The target is an oxidoreductase.

Target sequence: MPNKTGPNKTAETQTEAAEQTPVHVDHLIANGELAAENAWCVSYDEDTLPEQRPAFVPLSLWQANQDDDELAPLLTSDTELTAELAKQLGSSAAVAIDFPAFTDGRGYSIARLLRERHDYRGEVRAVGDVLVDQLDYMRRCGFNAMALRDDQHPDDALRALSFISVRYQPDVEERQALFERRLGTRD

Starting minibinder sequence: MSIEELLERYLERLIYYLEQLIKQYDEERESGGYSEEDLEDLADFIILIINKIIRVIELYEYHKNNQ

Structure prediction before any mutation:
């Protein structure tokens, strides 16, 4: 039976329980493989540090608590990656970038700038609305860890298709030429 | 469920995703909410989804010919 009453246990006192509770995702793709476990949780609460460790926390909380080396910054997709911020991020072993929707393209740009312009060598992790179909492009942009959205189970038939797909990726020009030939035949 | 049916359902989801990505691209280009670099990254992702659709079609044809 569908259970879409949303906040079914929490009192309806405007408490954003999901935002106050750290999120842990079971399915982590790391270095091109399904990881055995994911130790990190993600907290979106901008006011309160989670008790759990290790944890990704909003940028402002990370900046205020850099003595805790089990905390790492969580960037929103609208984060402006200035040279000053990138320099500060260099002291963290990991950075998470939130995708508020799978259609949001801004997180790709942040990862690419971190890697290409600022030479960031730590972990760059995608969190939030992350579908299996984004993983190939995310790797190209510099992500090396992807926490899949809960409904993206890799043990279904769709996961089997992901294992079969794309063992070889031609460059963009070769792919575009192939695409143009296929579309040109639909007349 | 057969592999052909799974591939058909996956194709339907990929087409839906493609439609949503193209819609987002058009909306952000018109609104100016995305930079030129953000739009270029989204366009590259759209192309990657199109290529995946092509691959799924190829796998469907392969399974059909081998069964």
């Amino acid at each position: 039976m569908p259970n879409k009453t949303g906040p079914n246990k929490t009192a309806e006192t405007q408490t954003e329980a999901a935002e106050q509770t750290p999120v842990h995702v079971d399915h982590l793709i790391a270095n091109g493989e399904l990881a055995a476990e994911n130790a990190w949780c993600v907290s979106y609460d901008e006011d309160t540090l989670p008790e759990q460790r290790p944890a990704f926390v909003p940028l402002s909380l990370w900046q205020a608590n850099q003595d805790d080396d089990e905390l790492a910054p969580l960037l929103t997709s609208d984060t402006e990656l200035t040279a000053e911020l990138a320099k500060q991020l260099g002291s963290s072993a990991a950075v998470a970038i939130d995708f508020p929707a799978f259609t949001d393209g801004r997180g790709y740009s942040i990862a690419r700038l971190l890697r290409e312009r600022h030479d960031y060598r730590g972990e760059v992790r995608a969190v939030g609305d992350v579908l299996v179909d984004q993983l190939d492009y995310m790797r190209r942009c510099g992500f090396n860890a992807m926490a899949l959205r809960d409904d993206q189970h890799p043990d279904d038939a769709l996961r089997a298709l992901s294992f079969i797909s794309v063992r070889y990726q031609p460059d963009v020009e070769e792919r575009q030429a192939l695409f143009e030939r296929r579309l040109g035949t639909r007349d | 469920m057969s592999i052909e049916e799974l591939l058909e359902r996956y194709l339907e989801r990929l087409i839906y995703y493609l439609e949503q990505l193209i819609k987002q691209y058009d909306e952000e280009r018109e609104s100016g909410g995305y930079s030129e670099e953000d739009l270029e990254d989204l366009a590259d992702f759209i192309i990657l989804i199109i290529n995946k659709i092509i691959r799924v079609i190829e796998l469907y044809e392969y399974h059909k010919n081998n069964q």

All structures and binding changes described here come from computer prediction rather than experiment.

Problem: What happens when the binder receives L6R in helix 1 and E37F in helix 2?

Solution: The pair is predicted to be advantageous and becomes the baseline. Position 6 makes no lasting contact before or after. E37 only grazes the target's S109 and R112, whereas F37 hydrogen-bonds to S109 through its backbone. That bond needs no aromatic ring, so seating may matter, but neither mutation is tested alone.

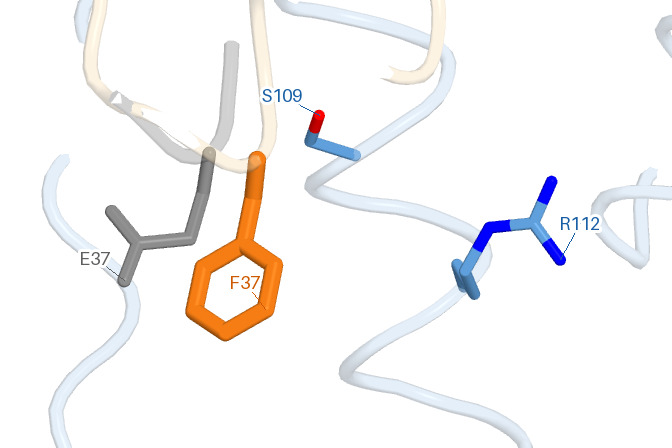
E37F beside target S109 and R112, with the old side chain gray, the new one orange and target residues blue. Dashes in these pictures mark polar contacts in a single prediction; the text goes by what most predictions agree on, which may be fewer bonds.

Problem: How does the baseline respond to Y17E in helix 1 with D38N in helix 2?

Solution: The result is a large predicted loss. E17 still lies against the target's F102, L131 and D133, but brings a negative charge close to D133, which is probably repulsive. N38 stays against target R106 while losing the hydrogen bond to S109, and the binder shifts.

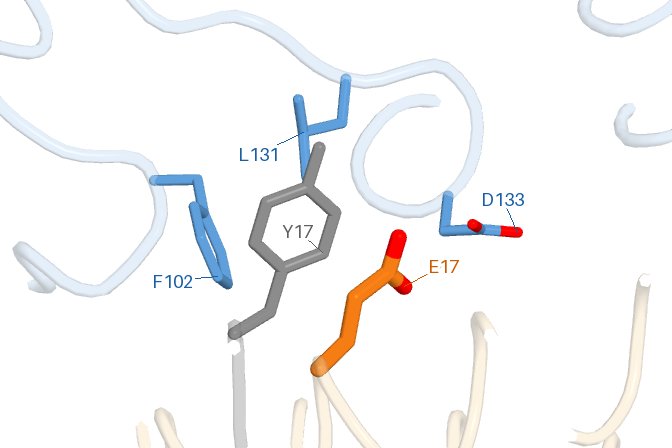
Y17E with target F102, L131 and D133.

Problem: What follows from Y34W in the binder's loop, plus N51D and R55K in helix 2?

Solution: These are predicted to be highly damaging. Y34 normally hydrogen-bonds to the target's D104 and the G105 backbone and leans on R106, while N51 and R55 make little contact. The variant cannot be placed reliably, so contacts do not reveal the cause.

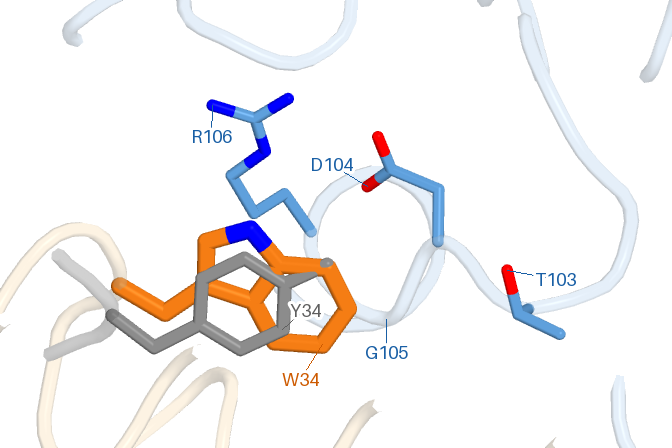
Y34W, superimposed on the earlier pose, with target T103, D104, G105 and R106.

Problem: What do D38Y, F45H and N51Q, all in helix 2, do together?

Solution: They bring a large predicted loss. F45 nestles among the target's Y108, D133, Q134 and Y137; the smaller, more polar H45 keeps only the tyrosines, plausibly filling this patch less well. Y38 loses the bond to target S109, position 51 stays out of contact, and the binder moves.

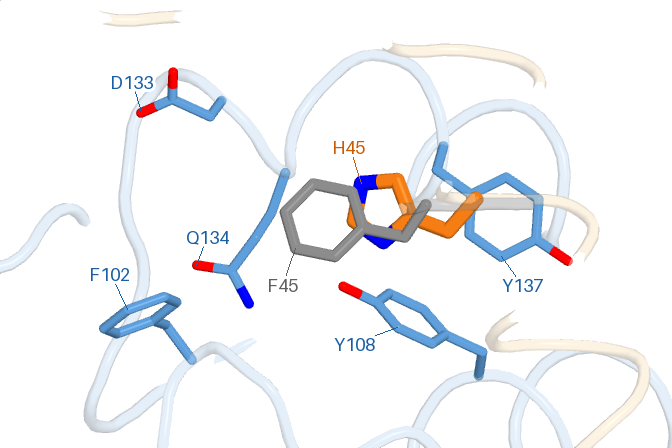
F45H with target F102, Y108, D133, Q134 and Y137.

Problem: What is the effect of L42Y alone, in helix 2?

Solution: It is predicted to be very damaging. L42 rests on the target's G105, and Y42 extends to T103, hydrogen-bonding to its backbone. However, the binder shifts, separating D41 from target Y108 and F45 from target D133, and breaking F37's bond to S109. In this baseline, the larger ring may cost more than its new bond returns.

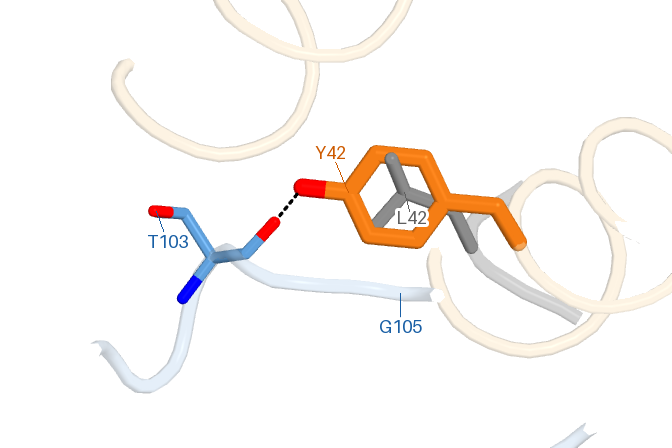
L42Y with target T103 and G105.

Problem: How does Q20K, in helix 1, change the picture?

Solution: A large predicted loss follows. Q20 lies against the target's F102, and with lysine there no dependable binding arrangement emerges. Neutral glutamine may suit that nonpolar ring better, though there are no reliable new contacts to confirm it.

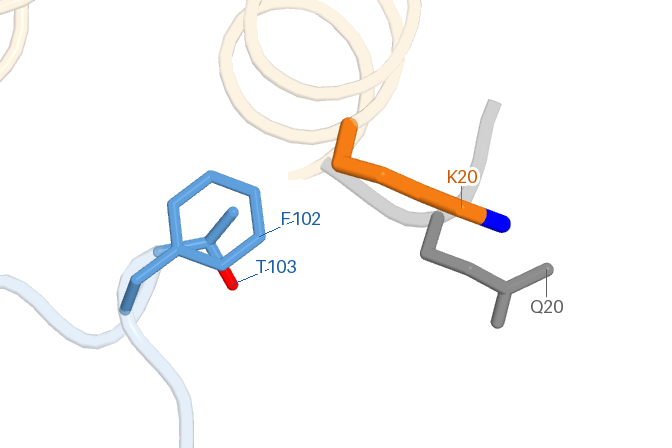
Q20K with target F102 and T103.

Problem: What comes of Y10E and Q24K in helix 1, combined with K52H in helix 2?

Solution: The combination is predicted to be strongly damaging. E10 replaces a hydrogen bond to the target's D133 with a nearby like charge. H52 gives up lysine's salt bridge to target D136 and its bond to the D133 backbone, while K24 only brushes target T103. A poorer match to the acidic patch is a likely explanation.

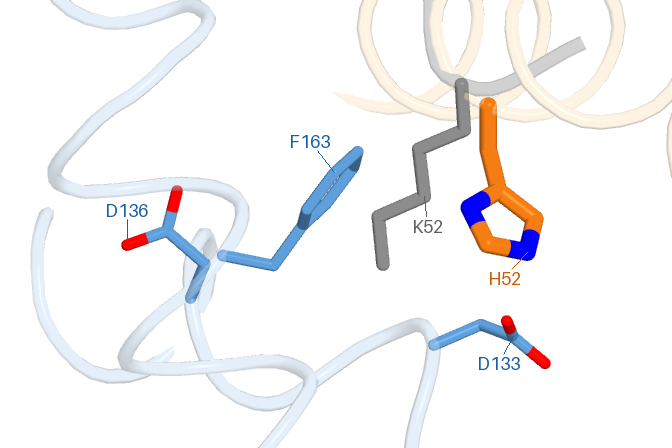
K52H with target D133, D136 and F163.

Problem: How does the binder fare with L21Q in helix 1 and D38Q and I49R in helix 2?

Solution: It suffers a large predicted loss. R49 forms a salt bridge with the target's D133, but binder Y10 loses its bond to that residue. Q21 largely withdraws from target T103, and both Q38 and F37 lose their bonds to S109. The added charge pair apparently cannot compensate.

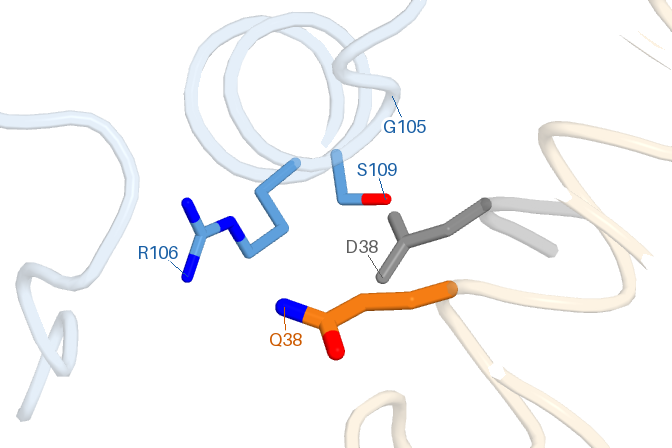
D38Q with target G105, R106 and S109.

Problem: What does D41T do in helix 2?

Solution: This mutation yields a predicted gain and joins the baseline. D41 has a salt bridge to the target's R112 and hydrogen bonds to S109 and Y137. T41 hydrogen-bonds to S109 and R112, keeps its backbone bond to Y137, and fits against both Y108 and Y137. Threonine's hydroxyl and methyl groups seem to suit this mixed polar and aromatic site. The binder also resettles, bringing its Y10 to target F163 and its R13 to target D133.

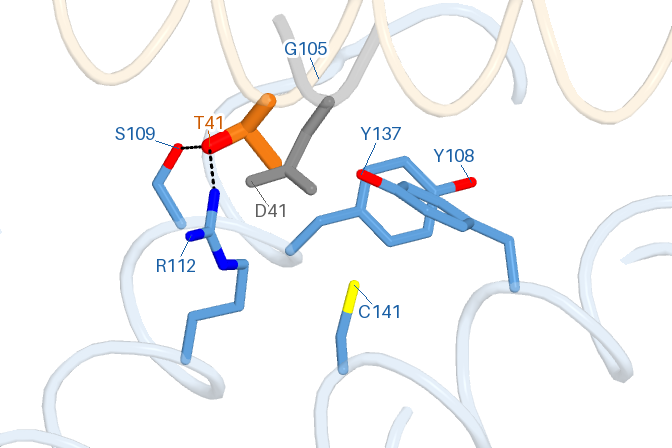
D41T with target G105, Y108, S109, R112, Y137 and C141.

Problem: What happens with Y17T and Q24K in helix 1, together with L42Y in helix 2?

Solution: The set is predicted to be advantageous, and all three carry forward. T17 leaves the target's F102 and hydrogen-bonds to D133. K24 remains against target T103 without glutamine's hydrogen bond, while Y42 contacts T103 and G105 and bonds to the T103 backbone. L42Y alone gave a predicted loss earlier, so context matters; perhaps the threonines at 17 and 41 let the shifted binder accommodate it.

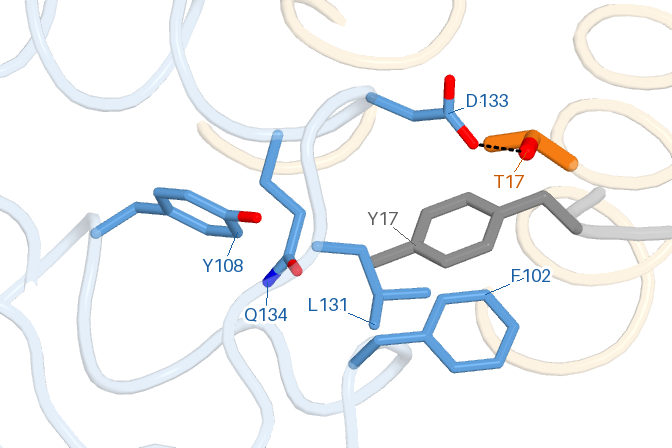
Y17T with target F102, Y108, L131, D133 and Q134.

Problem: What is the result of Q20Y in helix 1 with F45M and Y62Q in helix 2?

Solution: It is a large predicted loss, with no trustworthy placement of the binder. The mutations replace Q20 at the target's F102 and remove the F45 ring from among Y108, Q134 and Y137. Y62 has no stable contact, making the other two likelier causes, though neither is isolated.

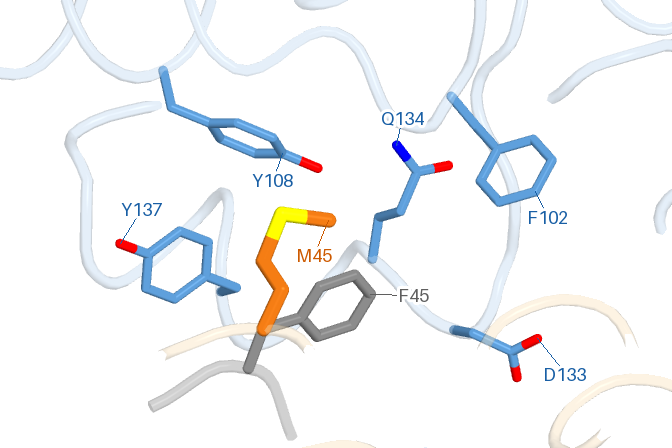
F45M with target F102, Y108, D133, Q134 and Y137.

Problem: How do T41Q, K52L and R55F affect helix 2's contacts?

Solution: They are predicted to be severely damaging. Q41 retains hydrogen bonds to the target's R112 and Y137 but lacks threonine's close fit. L52 exchanges the salt bridge to target D136 for contact with I164, and F55 lies against target R167 instead of bonding to its backbone. The new nonpolar contacts seem poor substitutes, and the pose changes.

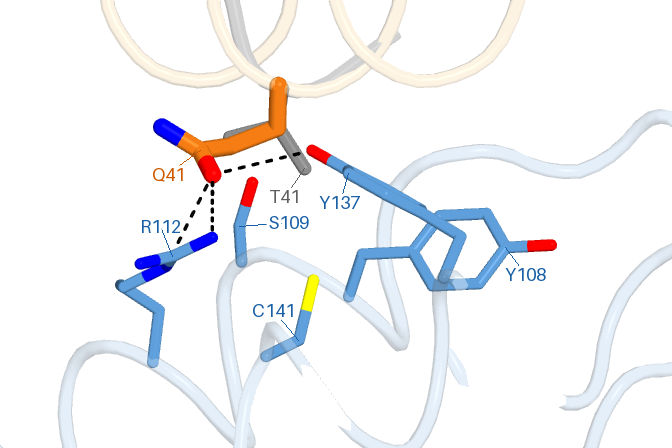
T41Q, with the old binder superimposed on the new pose, beside target Y108, S109, R112, Y137 and C141.

Problem: What does D38Q, in helix 2, do on its own?

Solution: It is predicted to be tolerated, and the baseline keeps D38. Q38 only skims the target's R106 and S109, losing aspartate's hydrogen bond to the serine. Binder T41 picks up a bond to S109, which may compensate.

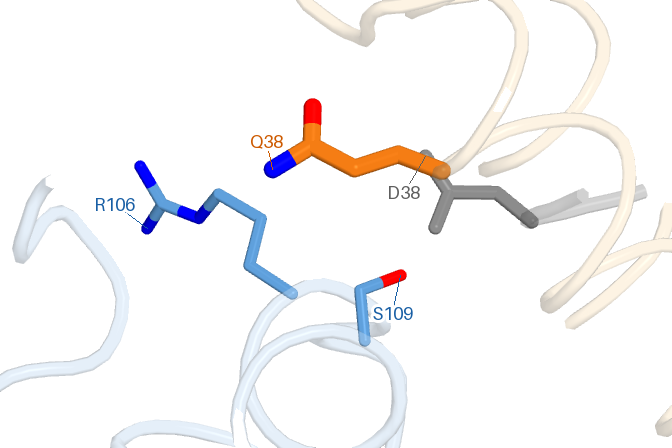
D38Q with target R106 and S109.

Problem: What follows from L48N in helix 2?

Solution: The predicted loss is large. L48 lies against the target's D136, Y137 and R140. N48 hydrogen-bonds to D136 and stays on Y137 but leaves R140. The binder shifts, and its loop residue Y34 loses hold of target G105 and R106, a distant change that may contribute.

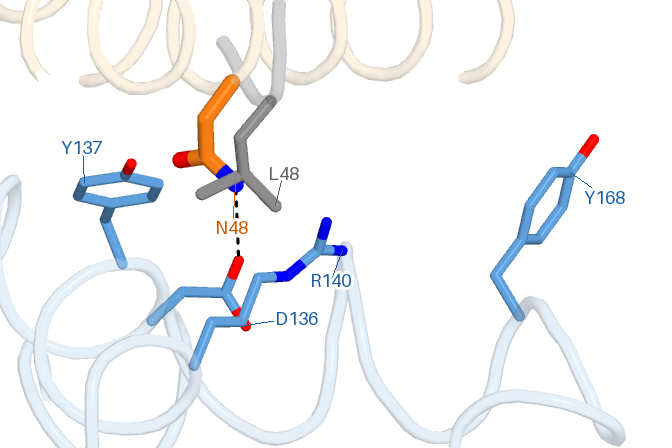
L48N with target D136, Y137, R140 and Y168.

Problem: And what if L48N is paired with E28Q in helix 1?

Solution: The pair is predicted to be tolerated, leaving the baseline unchanged. N48 makes the same contacts as in the previous step, and position 28 makes no lasting ones. Binder Y34 keeps its hold this time, but the contacts do not explain why. Leucine therefore cannot be called essential at 48.

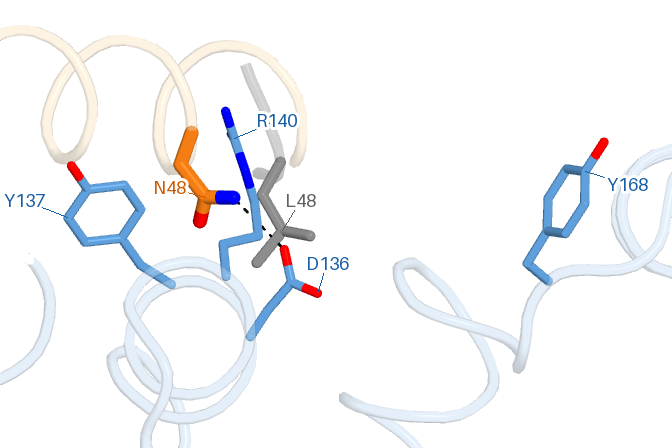
L48N with target D136, Y137, R140 and Y168.

Problem: What about T17N in helix 1, with L59W and N65Q in helix 2?

Solution: Predicted binding hardly changes, and none is adopted. N17 preserves the hydrogen bond to the target's D133 and adds contact with F102. Bulky W59 scarcely meets target F163, where leucine sits closely, and position 65 stays clear. Small gains and losses may cancel.

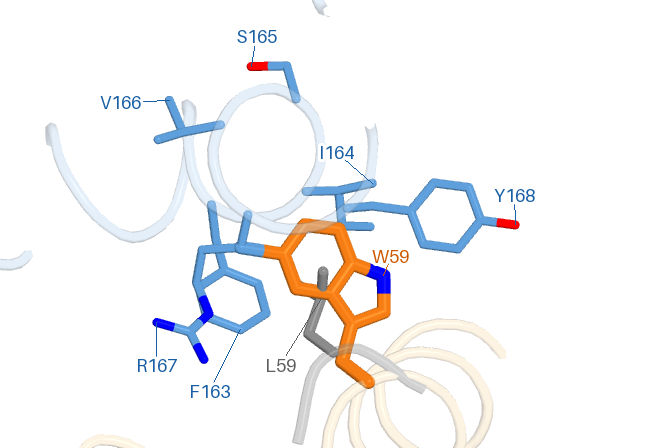
L59W with target F163, I164, S165, V166, R167 and Y168.

Problem: How does the baseline respond to T17R and E30A in helix 1, plus Y34W in the loop?

Solution: A predicted gain results, and all three are kept. R17 lies along the target's F102 and forms a salt bridge with D133, plausibly suiting both with its long, positively tipped side chain. W34 loses tyrosine's bond to the target's G105 backbone but covers D104, G105 and R106. Position 30 has no stable contact. The binder shifts, and no single mutation can take the credit.

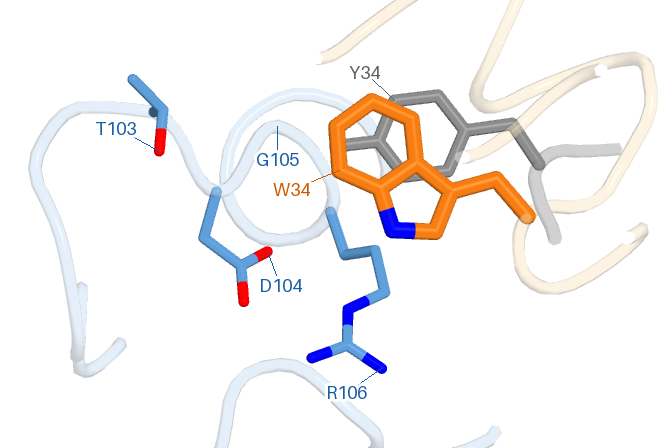
Y34W with target T103, D104, G105 and R106.

This last design is the best overall, with a confidently modelled interface and a large predicted gain over the start. It carries L6R, Y17R, Q24K, E30A, Y34W, E37F, D41T and L42Y.

Final sequence: MSIEERLERYLERLIYRLEQLIKKYDEERASGGWSEFDLETYADFIILIINKIIRVIELYEYHKNNQ

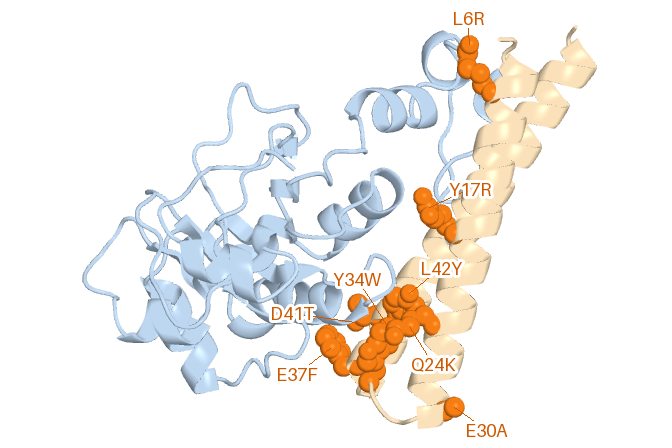
The final complex, with the target pale blue, the binder pale orange and side chains that differ from the start as orange spheres.

For this target, the predictions favor a close fit around its Y108 and Y137: a compact threonine at binder position 41, which also bonds to target R112, and phenylalanine at 45. Leucine at 48 is the safer choice, though the evidence is mixed. Opposite the target's D133 and D136, they favor positive side chains, supplied by binder R13, R17 and K52.

Along the target's stretch from F102 to R106, the favored design keeps Q20, adds aromatic residues at 34 and 42, and uses L21 and K24 for further contact. Binder F37 covers target S109, R112 and L113, while binder Y10 and L59 meet target F163. Position 38 accepts aspartate or glutamine in the later baseline.

The predictions argue against lysine at 20 and, from combined mutations only, against acidic residues at 10 or 17 and replacing F45 or K52. They also caution against judging a mutation by one new bond, since Y42 reaches the target's T103 backbone in both a predicted loss and a predicted gain.